Mutating a minibinder against a bacterial DUF427 protein

The starting design is an 87-residue minibinder that lays a loop and a short strand against a bacterial DUF427 domain-containing protein, with two helices adding contacts.

Target sequence: MPFGHPDPDPVGPGQESVWDYPRPPRLEPVPERLRVVFDGATIADTVRGWRVLETSHPPTYYLHPDDIRPGAVVPAGGGSVCEWKGRAVYLDVVGPRLRAARAAWAYPRPDAAFAALAGHVAFYAGPMEACFVGEERVVPQPGGFYGGWITGRVVGPFKGEPGTMGW

Starting binder: MSPEERAARRLLRRMIEAALARPNWSDREAREIYQLLQRVARMSAERLGENRPRPPGHVDSNPDDPEVRELIEMYMRARELRLRAQQ

Predicted complex (target, then binder):
Amino acid sequence: MPFGHPDPDPVGPGQESVWDYPRPPRLEPVPERLRVVFDGATIADTVRGWRVLETSHPPTYYLHPDDIRPGAVVPAGGGSVCEWKGRAVYLDVVGPRLRAARAAWAYPRPDAAFAALAGHVAFYAGPMEACFVGEERVVPQPGGFYGGWITGRVVGPFKGEPGTMGW
Amino acid sequence: MSPEERAARRLLRRMIEAALARPNWSDREAREIYQLLQRVARMSAERLGENRPRPPGHVDSNPDDPEVRELIEMYMRARELRLRAQQ
């Protein structure tokens, strides 16, 4: 209705368009190192992550629970449901001095197609000091609403700003 | 609450109750129910001024409106029964 599908940005060498991502979403392993920095500390550092690809969204990245600093994520209360992945729980991110409320999520019991995500943690990049895919600093998905991580590998336009909710 | 939201809630409840009684619902039916759930959740959130960030493709499972919370939990039960019935 009032909002149409935008024209996808041109795809350059080594790039991928979020508009070519599937629905239903696809799960794939991430060979690159993933890191999250909060409140002056590297709170997560994994080489065994996953990402989920879904039309219009930059990828969401999921970090292995054994590679997250003990106590850096704690239950926040509340949750949400996904038709494909199942029930998610929200987590606070806790640093030496600061706490970012509801800044991460996980699927304790994901659906079978997403079983590899069990216990892995995804982070909203905006409240973090920095997030990295390999050596590249992540730009948070625009609008502060969804938790996708933007790198130069990925082109949009990206869902997130007001006026894009129908994408 | 608008007549449109009230009607959408009634339809959603009927669809979920039918799905609970017949767990072999199709992929098309499953998508239709979820899309209506998303619409009901959005109308309720807009009416109540709620704007809670969530991952792509998610519906907040703890909205302030208790009927929407109930509908979400009924949907999740229907979905669980369907997944078990497909094995």

The binder's loop, P53 to P56, lies against a largely aromatic target surface that includes Y90, W105, F145 and Y146. Its strand pairs with the target backbone at V81, while its second and third helices reach target E83, R87 and D111. All structures and binding outcomes here are computed, not measured. Each variant is built on the incumbent, the best design up to that point, and mutations always refer to the binder.

The first variant is Y34F/R54V. Y34 rests on target E83 and hydrogen-bonds to the backbone of target V81, while R54 lies against target F145 and makes backbone bonds to it and to target Y124. For this binder, the pair is predicted to help binding, and it becomes the incumbent. F34 keeps the E83 contact without a hydroxyl, and V54 keeps its hold on F145, though the Y124 bond goes. Nonpolar side chains may suit these sites because they cost less to strip of water.

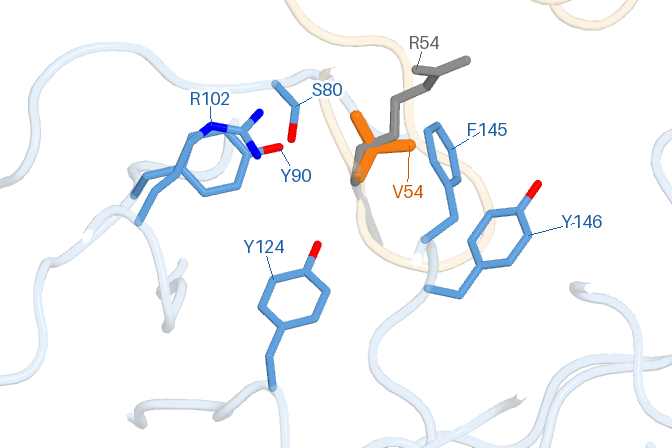
R54V near target Y90, Y124 and F145, with the old side chain gray, the new one orange and target residues blue. The close-ups each come from a single predicted structure, whose polar contacts are dashed; the description keeps to bonds found in a majority of the models.

Next comes R31N/R52D/G57R/R79A. R31 touches target R23 and W84 and forms a salt bridge with E83, and R52 sits near target R102. G57 bonds backbone to backbone with target E83, and R79 links that residue's backbone with target D111. With these mutations in place, predicted binding is far weaker than the incumbent's. The model cannot place the binder reliably, so there are no new contacts to interpret.

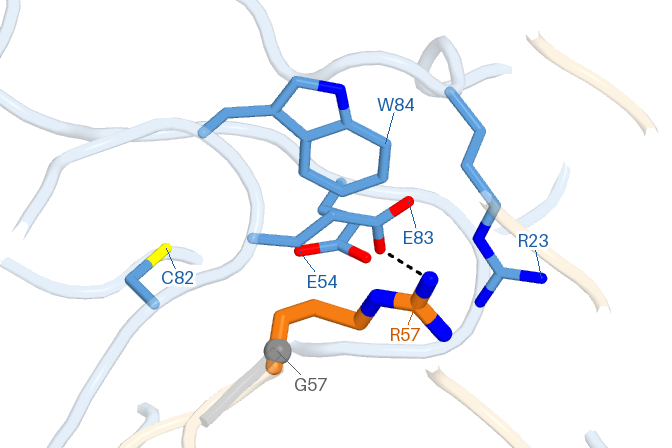
G57R near target E54, C82, E83 and W84.

R31L/G57T changes two of those positions, both beside target E83. It is expected to lower affinity sharply. L31 still touches target R23 and W84 but loses the salt bridge. T57 reaches target E54 and W84 in place of the E83 backbone bond. Glycine may allow a close approach that a side chain obstructs.

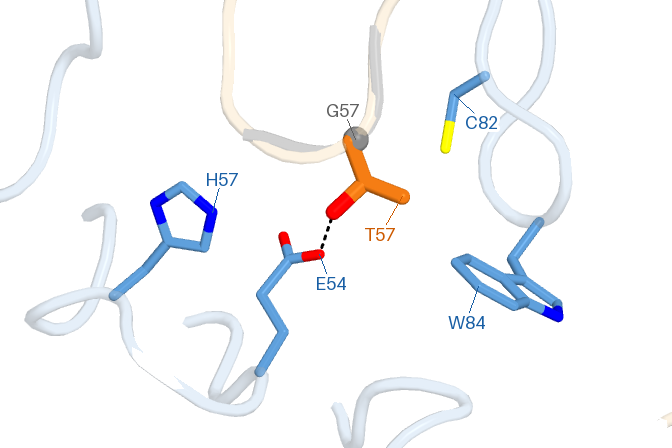
G57T near target E54, H57, C82 and W84.

R31W/P53N replaces the same arginine, along with a proline that lies against target Y124 and F145 and makes backbone bonds to Y90 and R102. The variant is modelled as a much worse binder than the incumbent. W31 adds target F3 but gives up E83, N53 loses the Y90 bond, and the binder's G57 also lets go of E83. Extra aromatic surface apparently does not make up for these losses.

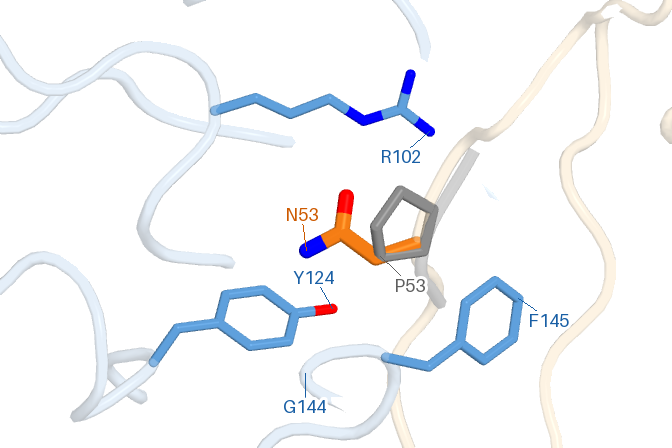
P53N near target R102, Y124 and F145.

In R42L/R52Q/H58F/L83F, R42 starts against target M165, R52 near target R102, and L83 at the fringe of target D111. H58 nestles among target S80, V81, C82 and Y107, hydrogen-bonding to S80 and Y107. According to the model, the set greatly decreases binding. The binder shifts, L42 and Q52 have no lasting partners, and F83 meets target A112. F58 touches target C82 and Y146, but its ring cannot supply histidine's hydrogen bonds, a plausible part of the cost.

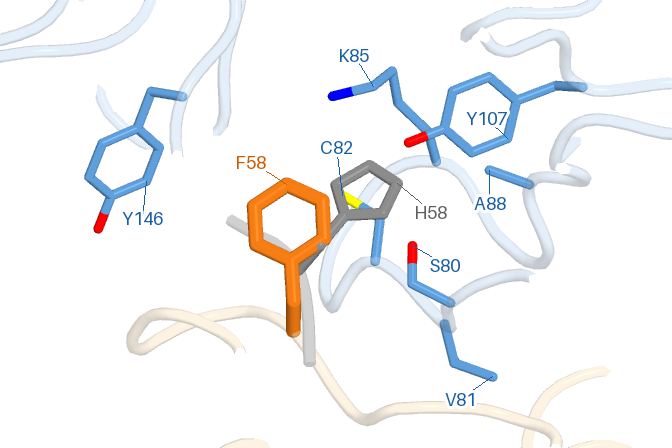
H58F near target S80, C82, Y107 and Y146.

Q35F/R42W/G57V/H58E alters a glutamine that grazes target F3, the arginine on target M165, the glycine at target E83, and the histidine bonded to target S80 and Y107. The prediction is that it binds much worse. F35 finds no steady partner, W42 stays on M165, and V57 trades the E83 bond for target E54 and H57. E58 keeps both hydrogen bonds but no longer rests against Y107, so those bonds alone seem insufficient to rescue this combination.

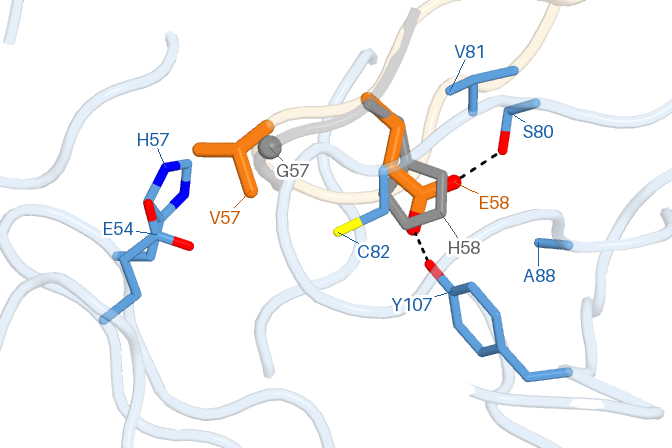
H58E and G57V near target E54, H57, S80 and Y107.

F34L/P53F/P56V/N62L replaces the ring on target E83, the proline on target Y124 and F145, the proline against target H57, T60 and Y146, and an asparagine skimming target G79. Together they severely hinder predicted binding. No trustworthy placement emerges. Proline restricts the backbone, so losing two could loosen the loop, but the cause cannot be isolated.

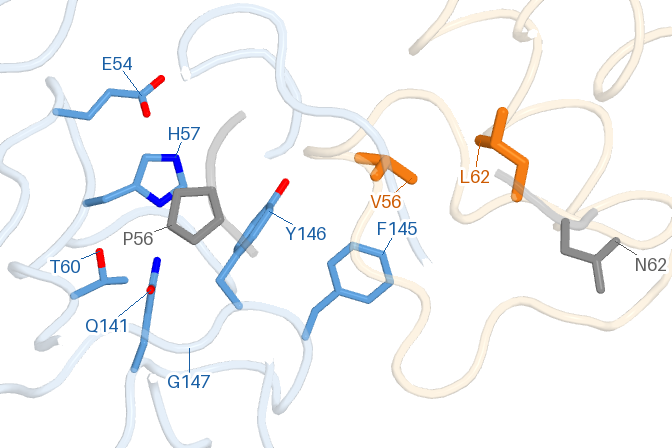
P56V and N62L, with the variant laid onto the earlier design's pose, near target H57, T60 and Y146.

F34Y/V54Q restores tyrosine beside target E83 and puts glutamine where valine meets target F145. With both in place, computed binding is weaker than the incumbent's. The starting design's bonds to target V81 and Y124 return, while the binder's G57 loses its bond to E83. This again suggests a preference for the nonpolar pair, without showing which member matters.

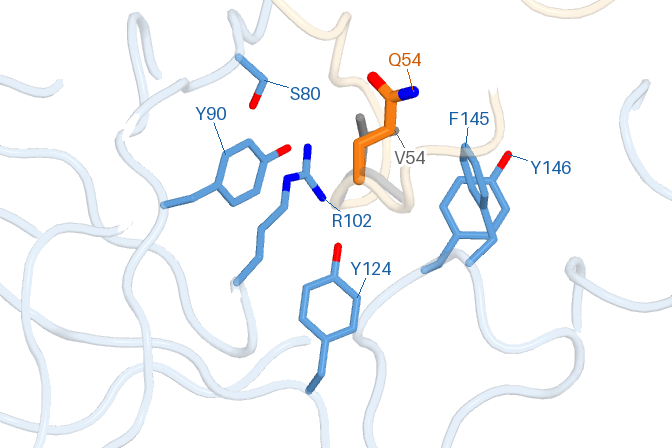
V54Q near target Y90, Y124 and F145.

F34L/D60L removes the ring on target E83 and an aspartate that forms a salt bridge with target R102. It is expected to lower affinity greatly. The model settles on no dependable arrangement. This also happened in the other variant carrying F34L, which casts suspicion on that mutation, although it never appears alone.

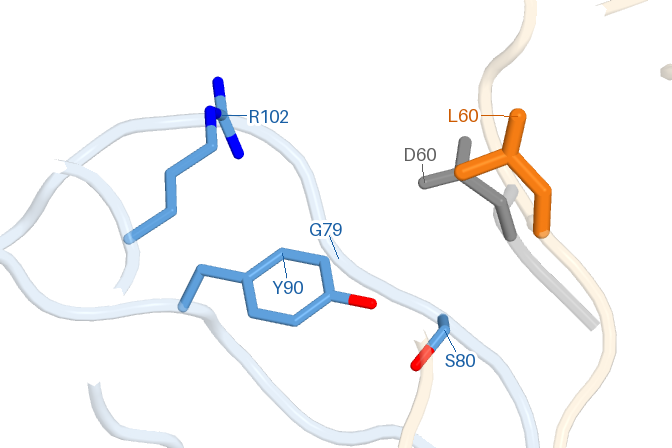
D60L near target S80, Y90 and R102.

R42V/R79Y changes the arginine on target M165 and the one linking the target's E83 backbone with D111. The variant is predicted to be a far worse binder. V42 still touches M165, and Y79 hydrogen-bonds to both of R79's partners, but without a positive charge. The binder's R31 also loses its salt bridge to E83, so weaker charge pairing is a reasonable explanation.

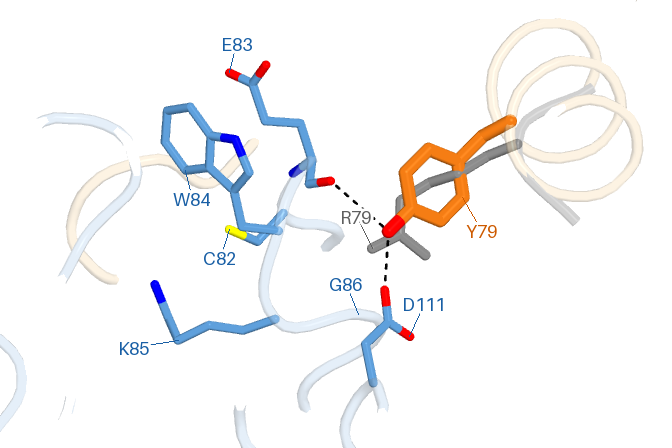
R79Y near target E83 and D111.

R52N/V54R/P55G/V59F runs along the loop and strand. R52 is near target R102, V54 holds target F145, P55 lies against target Y90 and W105, and V59 pairs with the backbone of target V81. In the model, these mutations decrease binding by a wide margin. N52 only brushes R102, and F59 keeps the pairing. R54 moves to target Y90 and Y124, while G55 takes over the F145 backbone bond. The loop appears to have slipped, perhaps because glycine offers neither proline's stiffness nor its surface.

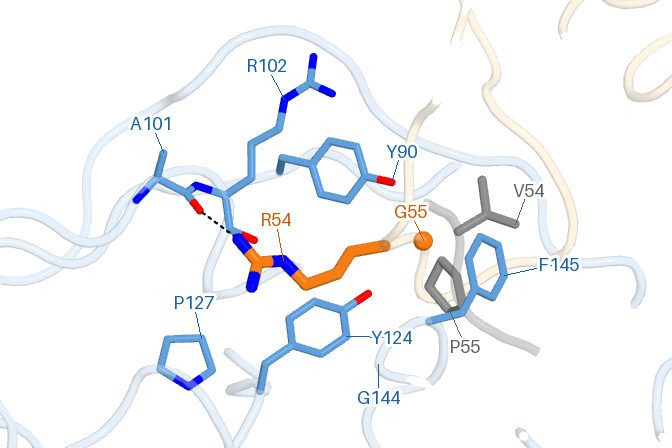
V54R and P55G, with the old binder laid onto the new pose, near target Y90, Y124 and F145.

F34W/P56T/N62H/R79K alters the residues facing target E83, the target's H57/T60/Y146 pocket, target G79 and target D111, respectively. The forecast is that it binds worse. W34 spreads across target V81 to E83, H62 engages target G78 and G79, and K79 preserves the salt bridge. T56 keeps H57 and adds target E54 but leaves T60 and Y146, suggesting that proline fits this pocket better.

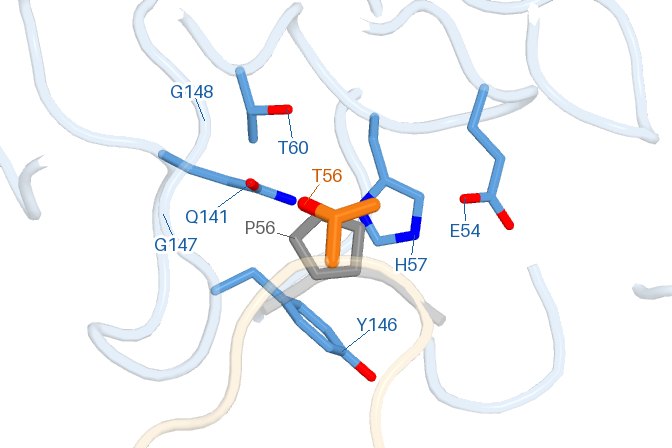
P56T near target E54, H57, T60 and Y146.

P55A/R79L replaces the proline on target Y90 and W105 and the arginine paired with target D111. For this binder, the pair is predicted to hinder binding greatly. A55 still touches W105 and makes a backbone bond to Y90, but L79 merely grazes target E83. The binder's R31 loses E83 and W84 as well, so both the loop's packing and the helices' charged contacts probably suffer.

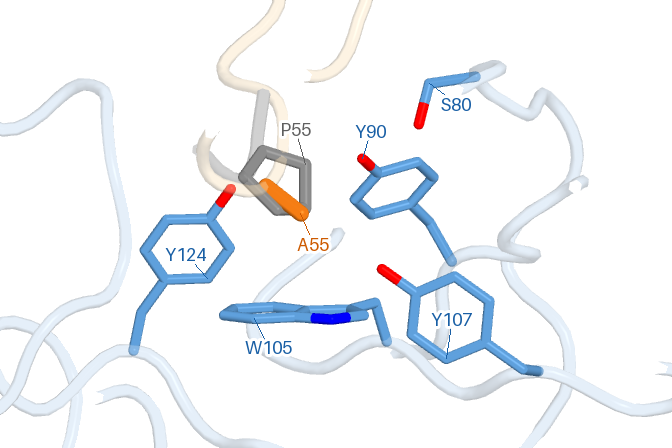
P55A near target Y90, W105 and Y107.

P55G/E73Q changes that proline again, plus a glutamate that only lightly touches target R87 in the incumbent. With these in place, modelled binding is much weaker. G55 leaves target Y90 and W105 and scarcely reaches F145 and Y146, while Q73 has no regular partner. Because E73 made so little contact, the missing proline is the likelier cause.

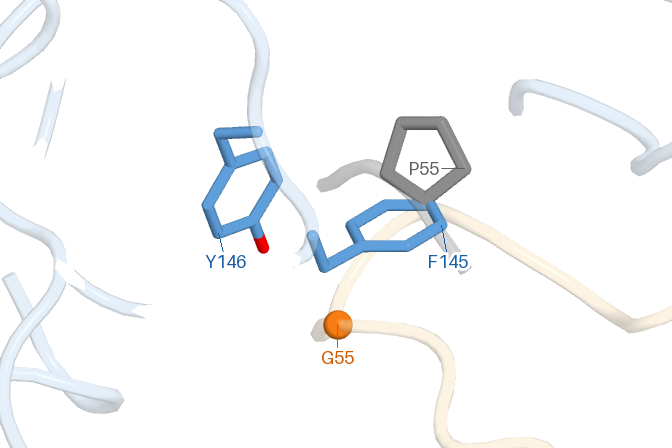
P55G, with the old binder laid onto the new pose, near target F145 and Y146.

R31V/I72M replaces the arginine paired with target E83 and an isoleucine resting on target V81. It is expected to lower affinity. V31 touches target R23, P24 and W84 but not E83, M72 loses V81, and the binder's G57 drops its backbone bond. Flexible methionine may cover V81 less well than a branched side chain.

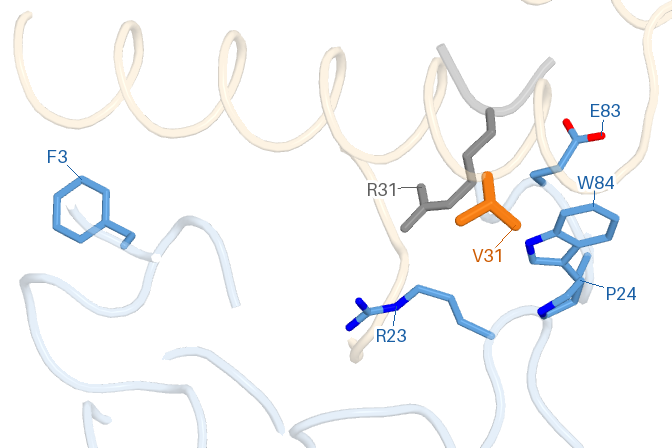
R31V near target R23, P24, E83 and W84.

In R22N/Q35R/N62D/I72V, R22 has no stable partner, Q35 and N62 skim target F3 and G79, and I72 rests on target V81. The variant is predicted to be a better binder and becomes the incumbent. V72 keeps V81, D62 brushes target G78 and G79, and N22 and R35 make no lasting contact. The binder's D60 even loses its salt bridge to target R102. The contacts do not explain the gain.

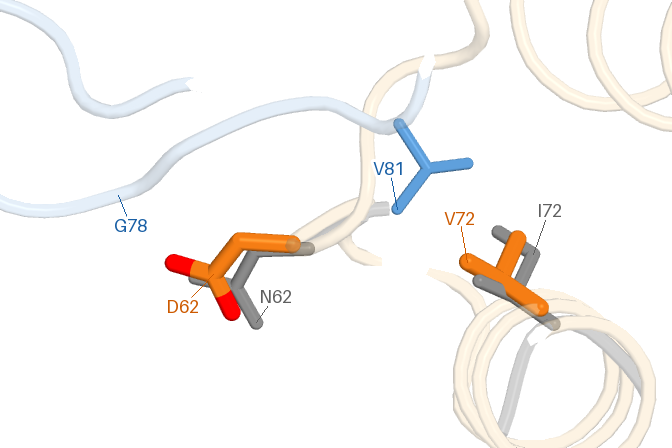
N62D and I72V near target G78 and V81.

F34K/D60R puts positive charges in place of the ring on target E83 and an aspartate now just touching target G79 and S80. According to the model, it strongly decreases binding. K34 lies against E83 without forming a salt bridge, R60 makes only glancing contacts, and the binder's P53 and G57 lose backbone bonds to target R102 and E83. Lysine may be a poor substitute for the ring, and R60 may be repelled by R102.

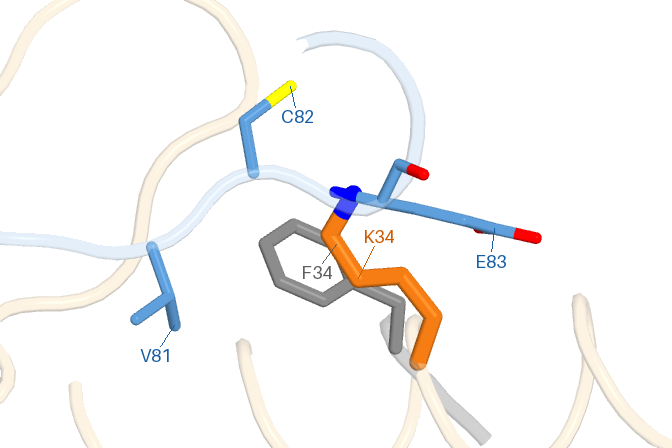
F34K near target V81, C82 and E83.

The best design overall carries Y34F/R54V and R22N/Q35R/N62D/I72V. Its interface is modelled with confidence, and it is predicted to bind far better than the starting design.

Final binder: MSPEERAARRLLRRMIEAALANPNWSDREAREIFRLLQRVARMSAERLGENRPVPPGHVDSDPDDPEVRELVEMYMRARELRLRAQQ

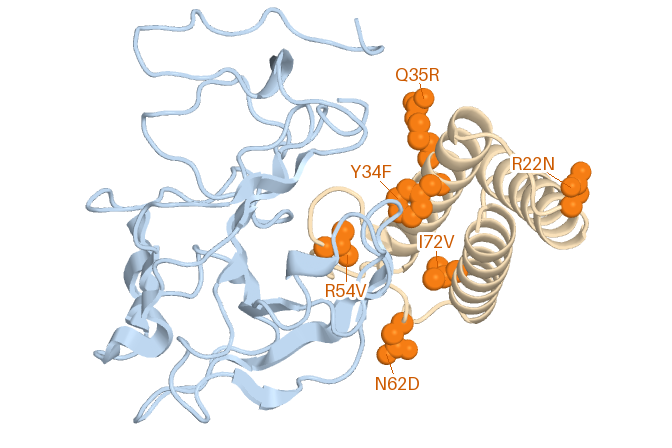
The whole final complex, with the target pale blue, the binder pale orange and the side chains that differ from the start as orange spheres.

For this target, the predictions favor a stiff, largely nonpolar loop leading into a paired strand, with the caution that every variant changed several residues. In the binder, that means prolines at 53, 55 and 56 against the target's aromatic surface, valine at 54 beside target F145, and glycine at 57 by the target's E83 backbone. H58 supplies both a ring and hydrogen bonds at target S80 and Y107, while V59 and S61 bond to the target backbone at V81 and G79.

On the helices, the predictions favor phenylalanine at 34 against target E83 and a branched nonpolar residue at 72, joining M76 over target V81. They favor keeping R31 beside target W84, R42 on target M165 and E73 near target R87, with a positive charge at 79 for target D111. They disfavor variants that add a side chain at 57, remove the loop's prolines, replace H58, take the ring from 34 or neutralize 79, even when new contacts appear elsewhere.